# Designing a minibinder against a DUF45 domain-containing protein

Our target is a DUF45 domain-containing protein from Actinomycetota.

Target sequence: MTSSEDSGTYAVEDAFELEMPTRVLGLDEAGEWLMMIADNEGVDHPVVSQMSMSRSLQGLAFVDEWCISVRKKKMSQLLLVHEMAHLVTANGGHGREFRTQVVTFVRRYVSLAHAVRLHEMYVAAGLSVEPFAATR

Starting binder: MTEDEILQKGADEVVNGIAELVDSGVDDLSELKAKFIEVLSDFMNKNEGLDIKKAYSFAKEKLQEYAEEKGLDFLEKMPARYDEQ

The predicted pose of the binder on its target:
């Protein structure tokens, strides 16, 4: 059973991607992009792979293995930073720390406009997230 | 064959892949973790429709059993977390 924070976070992110699409990358470019993000963030480079999974799942972060697996060989930047945020946050799940990290990565690596809008949508949905100024 | 029986075979494949590297002298945890995901990925791609969360759990459990049997402390770490999109 998915918690209301989980389903709420998914619903916001789905609506956000529809309203303000992020760029779609192939596996090789996704790996290169995440390596650049990892370098800037001072963490190890994640392994990025494709893995068959339920149609309801688009990606998974295997924190112990430091790996991001995606269902399709083409995926959005939002999906990639969503999974990267799971790798770098201390707590699992889709809580305040996670959403703050997602907005931070969108701000740094996608665009300010995307980050502002995503943050607004999290707040409007009643999902806790740090103030936007804290997402630099 | 039941889904659980299929997943148990997948877990066996994962452990066998890890064991091959360990037997060849690999002791780099990053390399062993990458192998774990590589073998699991190959298994899932060959056996569409399986529950990845169960597959991962079965594989981690079997790896822990292997590590305990062989006295390999560096492989005994559990649990692994995953978070879905």
């Amino acid at each position: 059973m998915t918690s209301s924070e989980d389903s709420g976070t998914y619903a916001v992110e789905d609506a956000f991607e529809l309203e303000m699409p992020t760029r779609v990358l192939g596996l090789d470019e996704a790996g290169e992009w995440l390596m650049m993000i990892a370098d800037n963030e001072g963490v190890d480079h994640p392994v990025v792979s494709q893995m068959s999974m339920s149609r309801s799942l688009q990606g998974l972060a295997f924190v112990d293995e430091w790996c991001i697996s995606v269902r399709k060989k083409k995926m959005s930047q939002l999906l990639l930073v969503h999974e990267m945020a799971h790798l770098v946050t201390a707590n699992g799940g889709h809580g305040r720390e996670f959403r703050t990290q997602v907005v931070t990565f969108v701000r740094r690596y996608v665009s300010l406009a995307h980050a502002v809008r995503l943050h607004e949508m999290y707040v409007a949905a009643g999902l806790s997230v740090e103030p936007f100024a804290a997402t630099r | 064959m039941t889904e659980d029986e299929i997943l148990q075979k997948g877990a066996d494949e994962v452990v066998n892949g890890i064991a091959e590297l360990v037997d060849s002298g690999v002791d780099d945890l990053s390399e062993l973790k990458a192998k774990f995901i590589e073998v699991l990925s190959d298994f899932m791609n060959k056996n569409e429709g399986l529950d990845i969360k169960k597959a991962y759990s079965f594989a981690k459990e079997k790896l822990q059993e292997y590590a305990e049997e062989k006295g390999l402390d560096f492989l005994e770490k559990m649990p692994a977390r995953y978070d879905e999109q």

Every structure and binding outcome here is a computer prediction, not a measurement.

## The target's acidic pair and the binder's tail

We begin with Tyr56Arg and Lys60Arg, in the binder's helix 3. Following these edits, the binder is predicted to bind far less tightly than the starting design, our incumbent. Tyr56 lies against target Phe62 and hydrogen-bonds to target Glu65, while Lys60 forms salt bridges with target Asp64 and Glu65. Arg56 reaches both acids, but Arg60 keeps only Glu65, and the binder's tail loses contacts. Extra positive charge, it seems, is not enough.

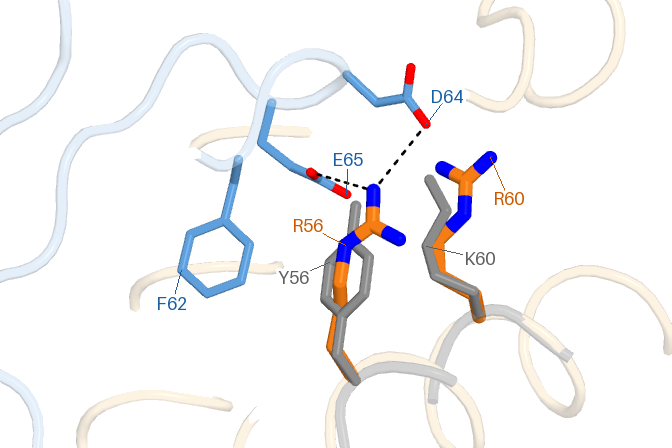
Tyr56Arg and Lys60Arg beside target Phe62, Asp64 and Glu65, with old side chains gray, new ones orange and target residues blue. The close-ups each come from a single predicted structure, whose polar contacts are dashed; the description keeps to bonds found in a majority of the models.

Next we assess Arg81Ala, in the tail, and this mutant is modelled to bind less strongly than the incumbent. Arginine rests on target Val63, whereas alanine hardly reaches the surface. Binder residues 83 and 84 lose hydrogen bonds too, so the long side chain may help position the tail.

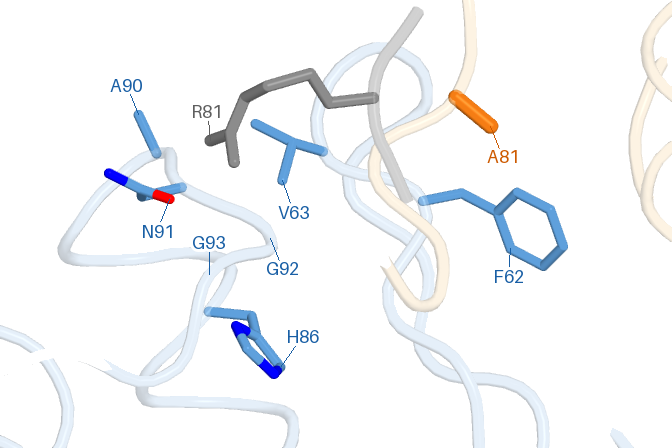
Arg81Ala near target Phe62, Val63 and His86.

Combining Ile37Lys in helix 2 with Asp83Leu in the tail severely compromises predicted affinity. Ile37 nestles against target Phe62, Glu65 and Cys67, and Asp83 hydrogen-bonds to the target backbone at Ala61 and Gly93. The mutant cannot be placed reliably. A charge on a largely nonpolar patch is a plausible cause, but we cannot separate the edits.

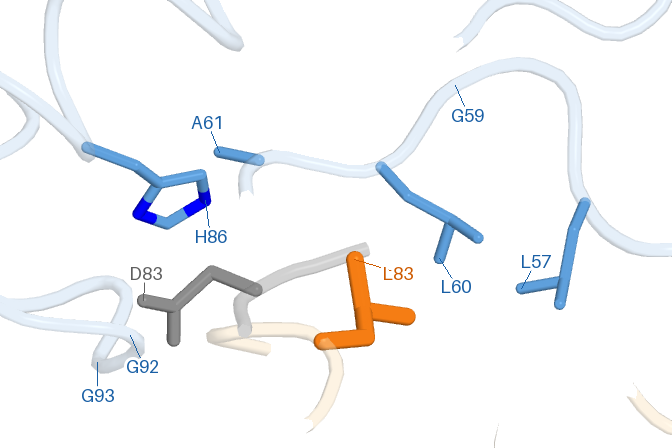
Asp83Leu near target Ala61, His86, Gly92 and Gly93.

Leu40Ile, in helix 2, weakens computed binding. Either side chain only grazes target Met51, yet binder Ser41 loses its hydrogen bond to target Gln50, and binder Ile52 leaves target Met53. Perhaps branching nearer the backbone nudges the helix.

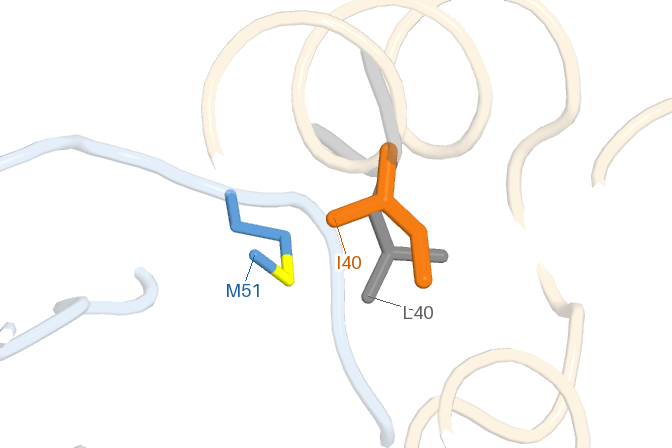
Leu40Ile beside target Met51.

Following Ile52Met in helix 3 and Asp83Tyr in the tail, we expect the binder to hold less tightly. Methionine keeps isoleucine's contacts with target Met51, Leu60 and Phe62 but misses Met53. Tyrosine still touches target His86, without aspartate's hydrogen bonds to the target backbone. Either loss could matter.

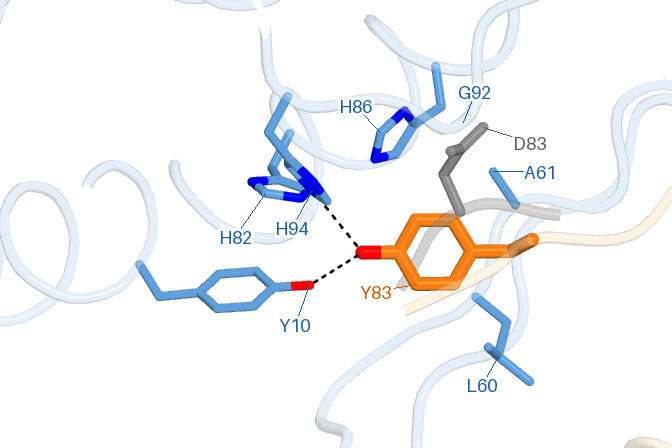
Asp83Tyr near target Ala61, His86 and Gly92.

When we assess Glu84Gln, the mutant is predicted to bind more strongly than the incumbent. This tail residue stays against target Leu57, while its backbone trades hydrogen bonds with target Tyr10 and His94 for one with His86. Removing a negative charge may suit an acidic target, though the contacts offer no clear explanation. We carry Glu84Gln forward.

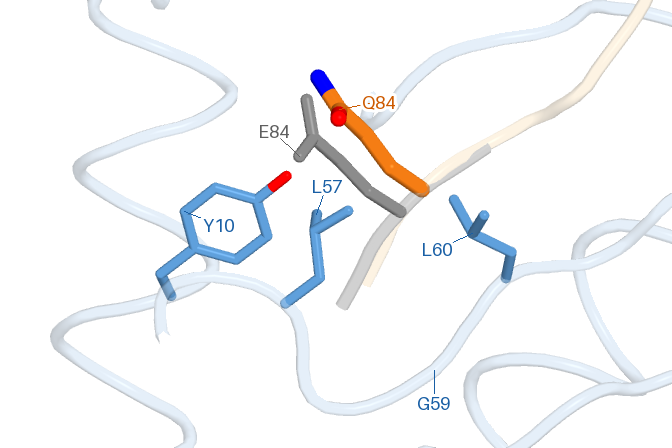
Glu84Gln near target Tyr10, Leu57, Gly59 and Leu60.

## Helix 2 and the tip of the tail

The pair Phe36Tyr and Ile37Ser, in helix 2, sharply reduces modelled affinity. In the incumbent, both positions press on target Glu65, and the mutant finds no dependable placement. Serine is probably too small and polar to cover target Phe62 and Cys67 as isoleucine does, although the tyrosine may contribute.

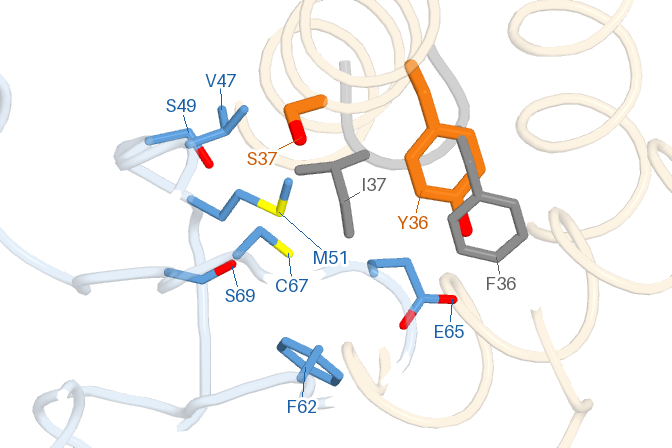
Phe36Tyr and Ile37Ser near target Phe62, Glu65 and Cys67.

Met44Trp, further along that helix, greatly weakens predicted binding. The binder's flexible methionine lies against target Met51, and with tryptophan the arrangement of the complex becomes uncertain. The likely reading is that a big, rigid ring does not fit.

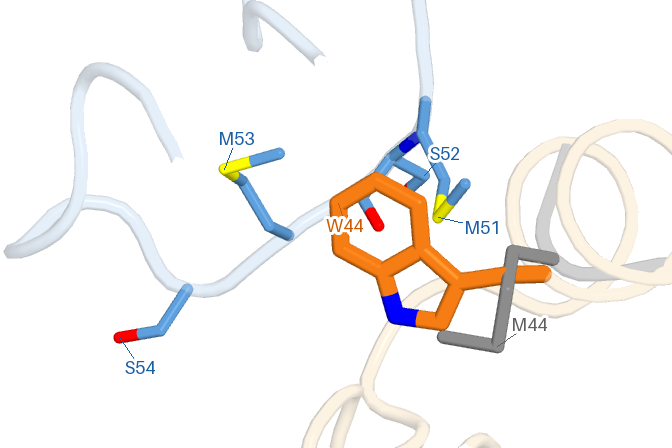
Met44Trp, overlaid on the earlier design's pose, near target Met51, Ser52 and Met53.

Following Gln85Arg, at the tail's tip, the binder is expected to bind about as tightly as the incumbent. Glutamine hydrogen-bonds through its backbone to target Tyr10, Gly59 and Glu83. Arginine adds salt bridges to target Glu13 and Asp14, but charge pairs at a mobile chain end may barely repay the cost of ordering it. We keep glutamine.

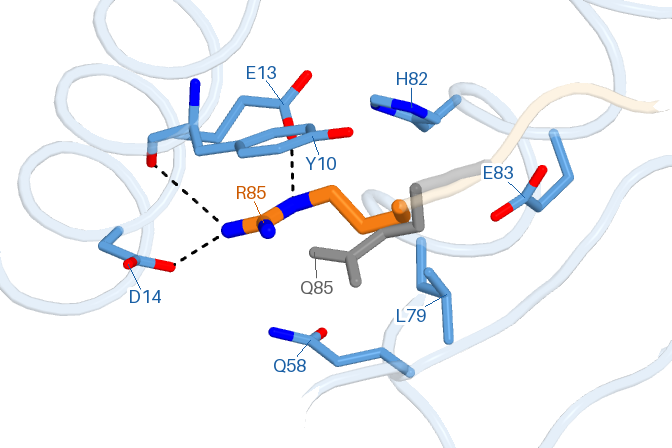
Gln85Arg near target Tyr10, Glu13, Asp14 and Glu83.

Now we assess Phe36Tyr with Ile37Leu, and the computed binding is far weaker than the incumbent's. Tyrosine adds a hydrogen bond to target Glu65. Leucine keeps target Cys67 but exchanges Phe62 and Glu65 for Val47, and binder Lys33 lets go of target Asp64. Shape may matter as much as greasiness at position 37, though neither edit is tested alone.

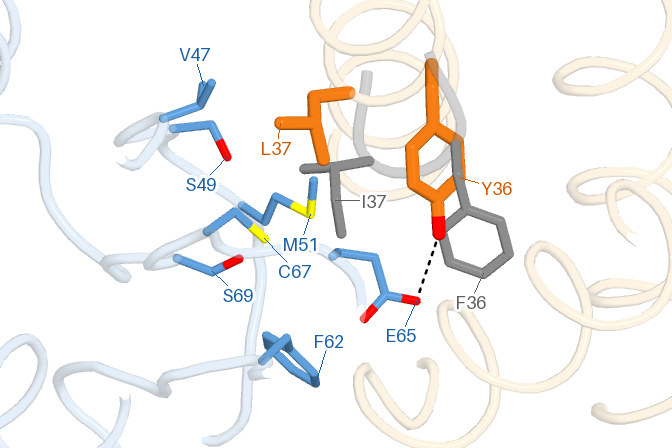
Phe36Tyr and Ile37Leu near target Val47, Phe62, Glu65 and Cys67.

## The target surface from Met51 to Glu65

Together, Lys33Arg in helix 2 and Lys60Tyr in helix 3 heavily compromise predicted affinity. Both lysines engage target Asp64 and Glu65, and the mutant has no trustworthy bound structure. Tyrosine cannot replace Lys60's salt bridges, and arginine may miss Lys33's hydrogen bond to the target backbone.

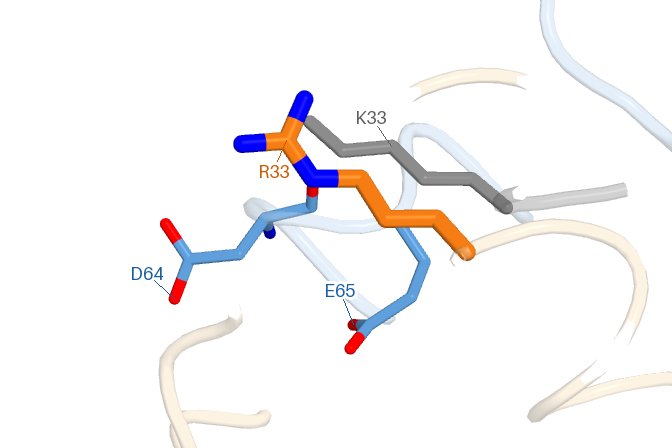
Lys33Arg beside target Asp64 and Glu65.

Lys53Ile in helix 3, with Tyr82Lys in the tail, strengthens modelled binding. Lys53 leans on target Leu57, and Tyr82 only brushes target Ala61 and Phe62. Neither replacement makes a lasting contact, so the contacts do not explain the gain. Both edits join the incumbent.

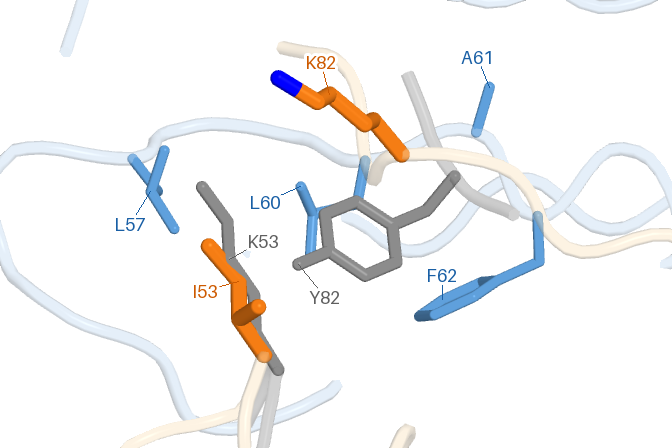
Lys53Ile and Tyr82Lys near target Leu57, Leu60, Ala61 and Phe62.

Following Phe36Leu in helix 2 and Ile52Val in helix 3, the binder is predicted to bind more tightly. Leucine largely gives up phenylalanine's contact with target Glu65, and valine keeps target Met53 and Leu60 while releasing Met51. Smaller nonpolar side chains might let the helices settle better, though we cannot credit either alone. This mutant becomes the incumbent.

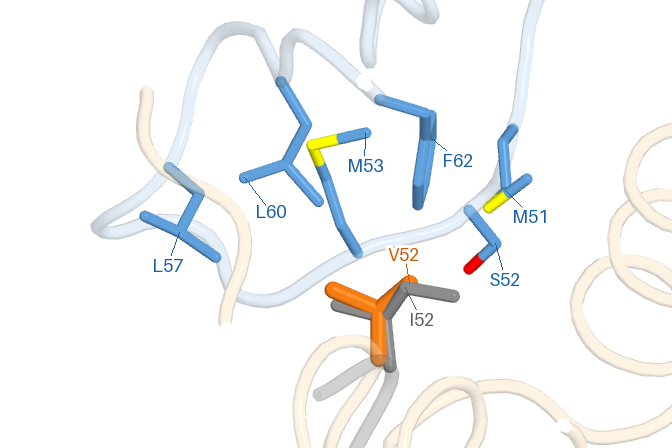
Ile52Val near target Met51, Met53 and Leu60.

We then assess the reversal Gln84Glu, which is computed to bind about as strongly as the incumbent. By now glutamine only skims the target, and glutamate has no steady partner. The charge here seems to matter little once the residue sits off the surface. Glutamine stays.

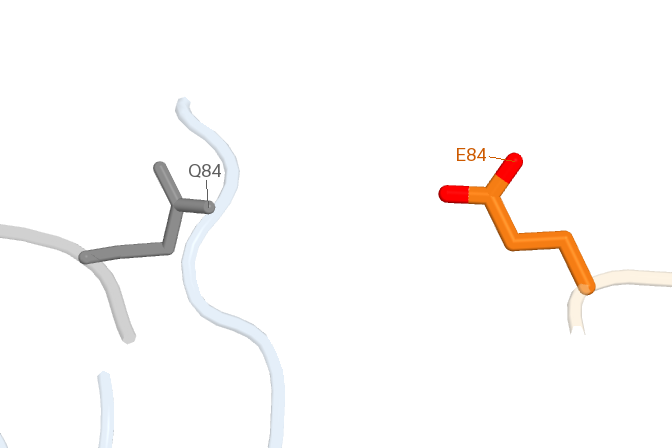
Gln84Glu, with the old binder overlaid on the new pose and no target residue close enough to draw.

The Val52Trp edit, in helix 3, cuts predicted affinity drastically. Valine sits against target Met53 and Leu60, whereas tryptophan leaves Met53 and spreads over Leu57, Leu60 and Phe62. Binder Leu40 loses target Met51, and binder Ser41 its hydrogen bond to target Gln50, suggesting that the ring props helix 2 away.

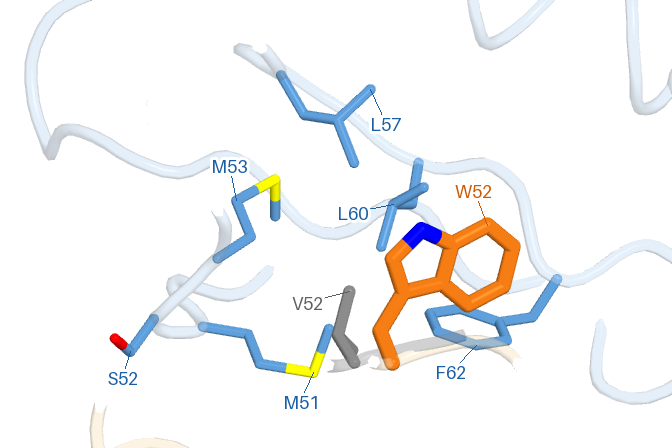
Val52Trp near target Met53, Leu57, Leu60 and Phe62.

## Helix 2 against the target's strands

Met44Ile weakens expected binding. Isoleucine retains target Met51 and adds Ser52, but binder Asn45 loses its hydrogen bond to target Gln50, and binder Leu40 slips off Met51. As with tryptophan, a stiffer side chain appears to fit less well than methionine.

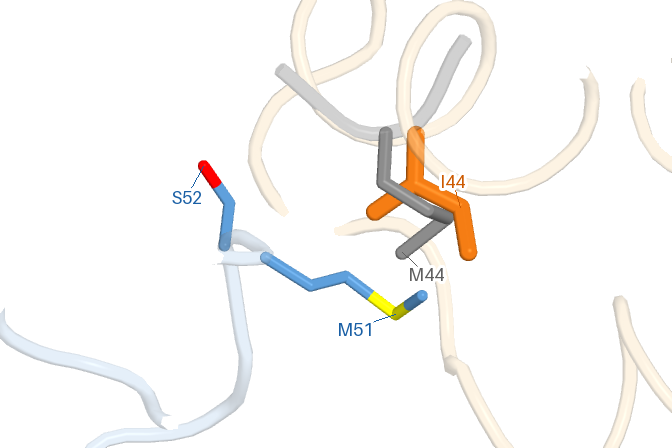
Met44Ile beside target Met51 and Ser52.

Following Lys33Arg and Ile37Val, the binder is modelled to bind far less tightly. It shifts on the target, with residue 33 leaving target Asp64 and Glu65 for Trp66 and a salt bridge to Asp44. Valine, like leucine before it, keeps target Cys67 but trades Phe62 and Glu65 for Val47. Either edit could drive the shift.

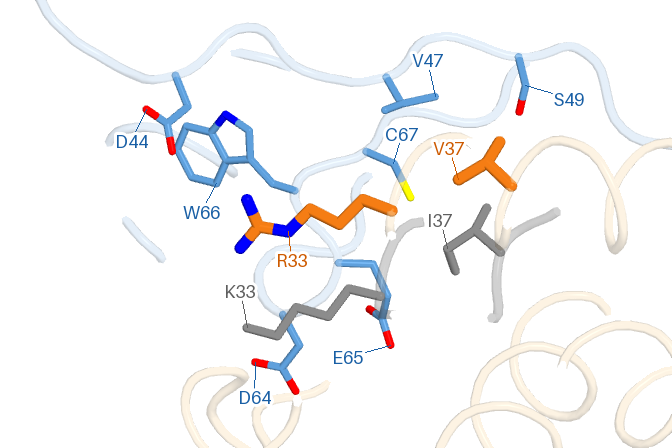
Lys33Arg and Ile37Val near target Asp44, Val47, Asp64, Trp66 and Cys67.

Assessing Leu40Ile with the tail edit Asp83Val, we find weaker predicted binding than the incumbent's. Residue 40 stays on target Met51, and valine reaches target Leu60 and Phe62 where aspartate has no stable contact. Binder residue 52 loses target Met53, as it does with Leu40Ile alone, so that edit may again be costly.

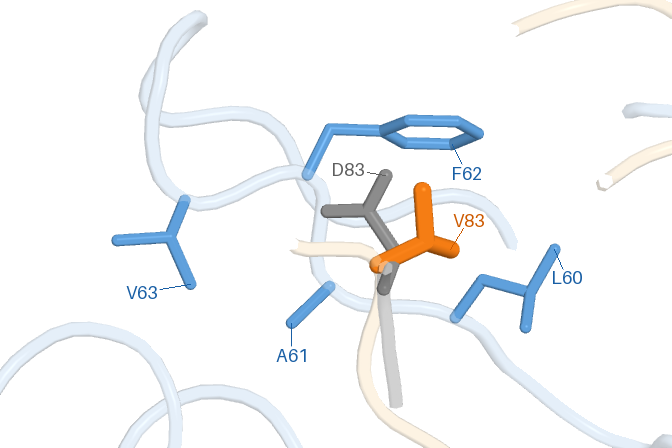
Asp83Val near target Leu60, Ala61, Phe62 and Val63.

## The whole interface

The best design carries Phe36Leu, Ile52Val, Lys53Ile, Tyr82Lys and Glu84Gln, and is predicted to bind far more strongly than the start, in a confidently modelled complex.

Final binder: MTEDEILQKGADEVVNGIAELVDSGVDDLSELKAKLIEVLSDFMNKNEGLDVIKAYSFAKEKLQEYAEEKGLDFLEKMPARKDQQ

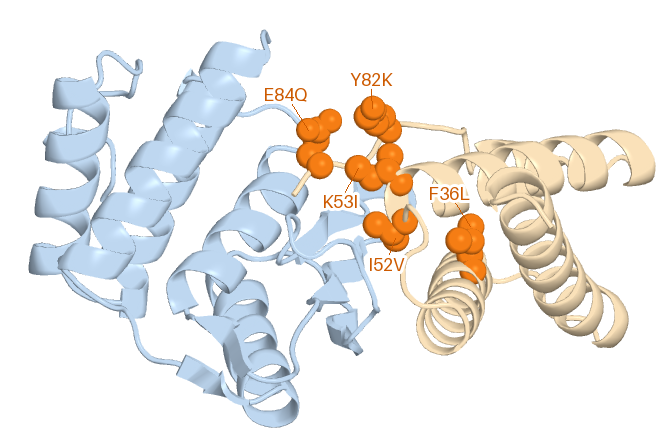
The final complex, with the target pale blue, the binder pale orange and side chains that differ from the start as orange spheres.

So what does this target want? The predictions favor closely fitted nonpolar side chains on two binder helices: Ile37 against target Phe62 and Cys67, Leu40 and flexible Met44 against target Met51, and a compact Val52 against target Met53 and Leu60. Around them, the binder's polar Ser41 and Asn45 hydrogen-bond to target Gln50, while its positive Lys33, Lys60 and Arg81 and aromatic Tyr56 meet the target's acidic Asp64 and Glu65.

The predictions favor avoiding tryptophan at binder positions 44 and 52, isoleucine at 40 and 44, and alanine at 81. They also favor retaining Lys33, Ile37, Tyr56, Lys60 and Asp83, although that evidence comes only from paired edits. Positions 84 and 85 tolerate the polar swaps tried, but extra salt bridges at the tip bring no clear predicted gain.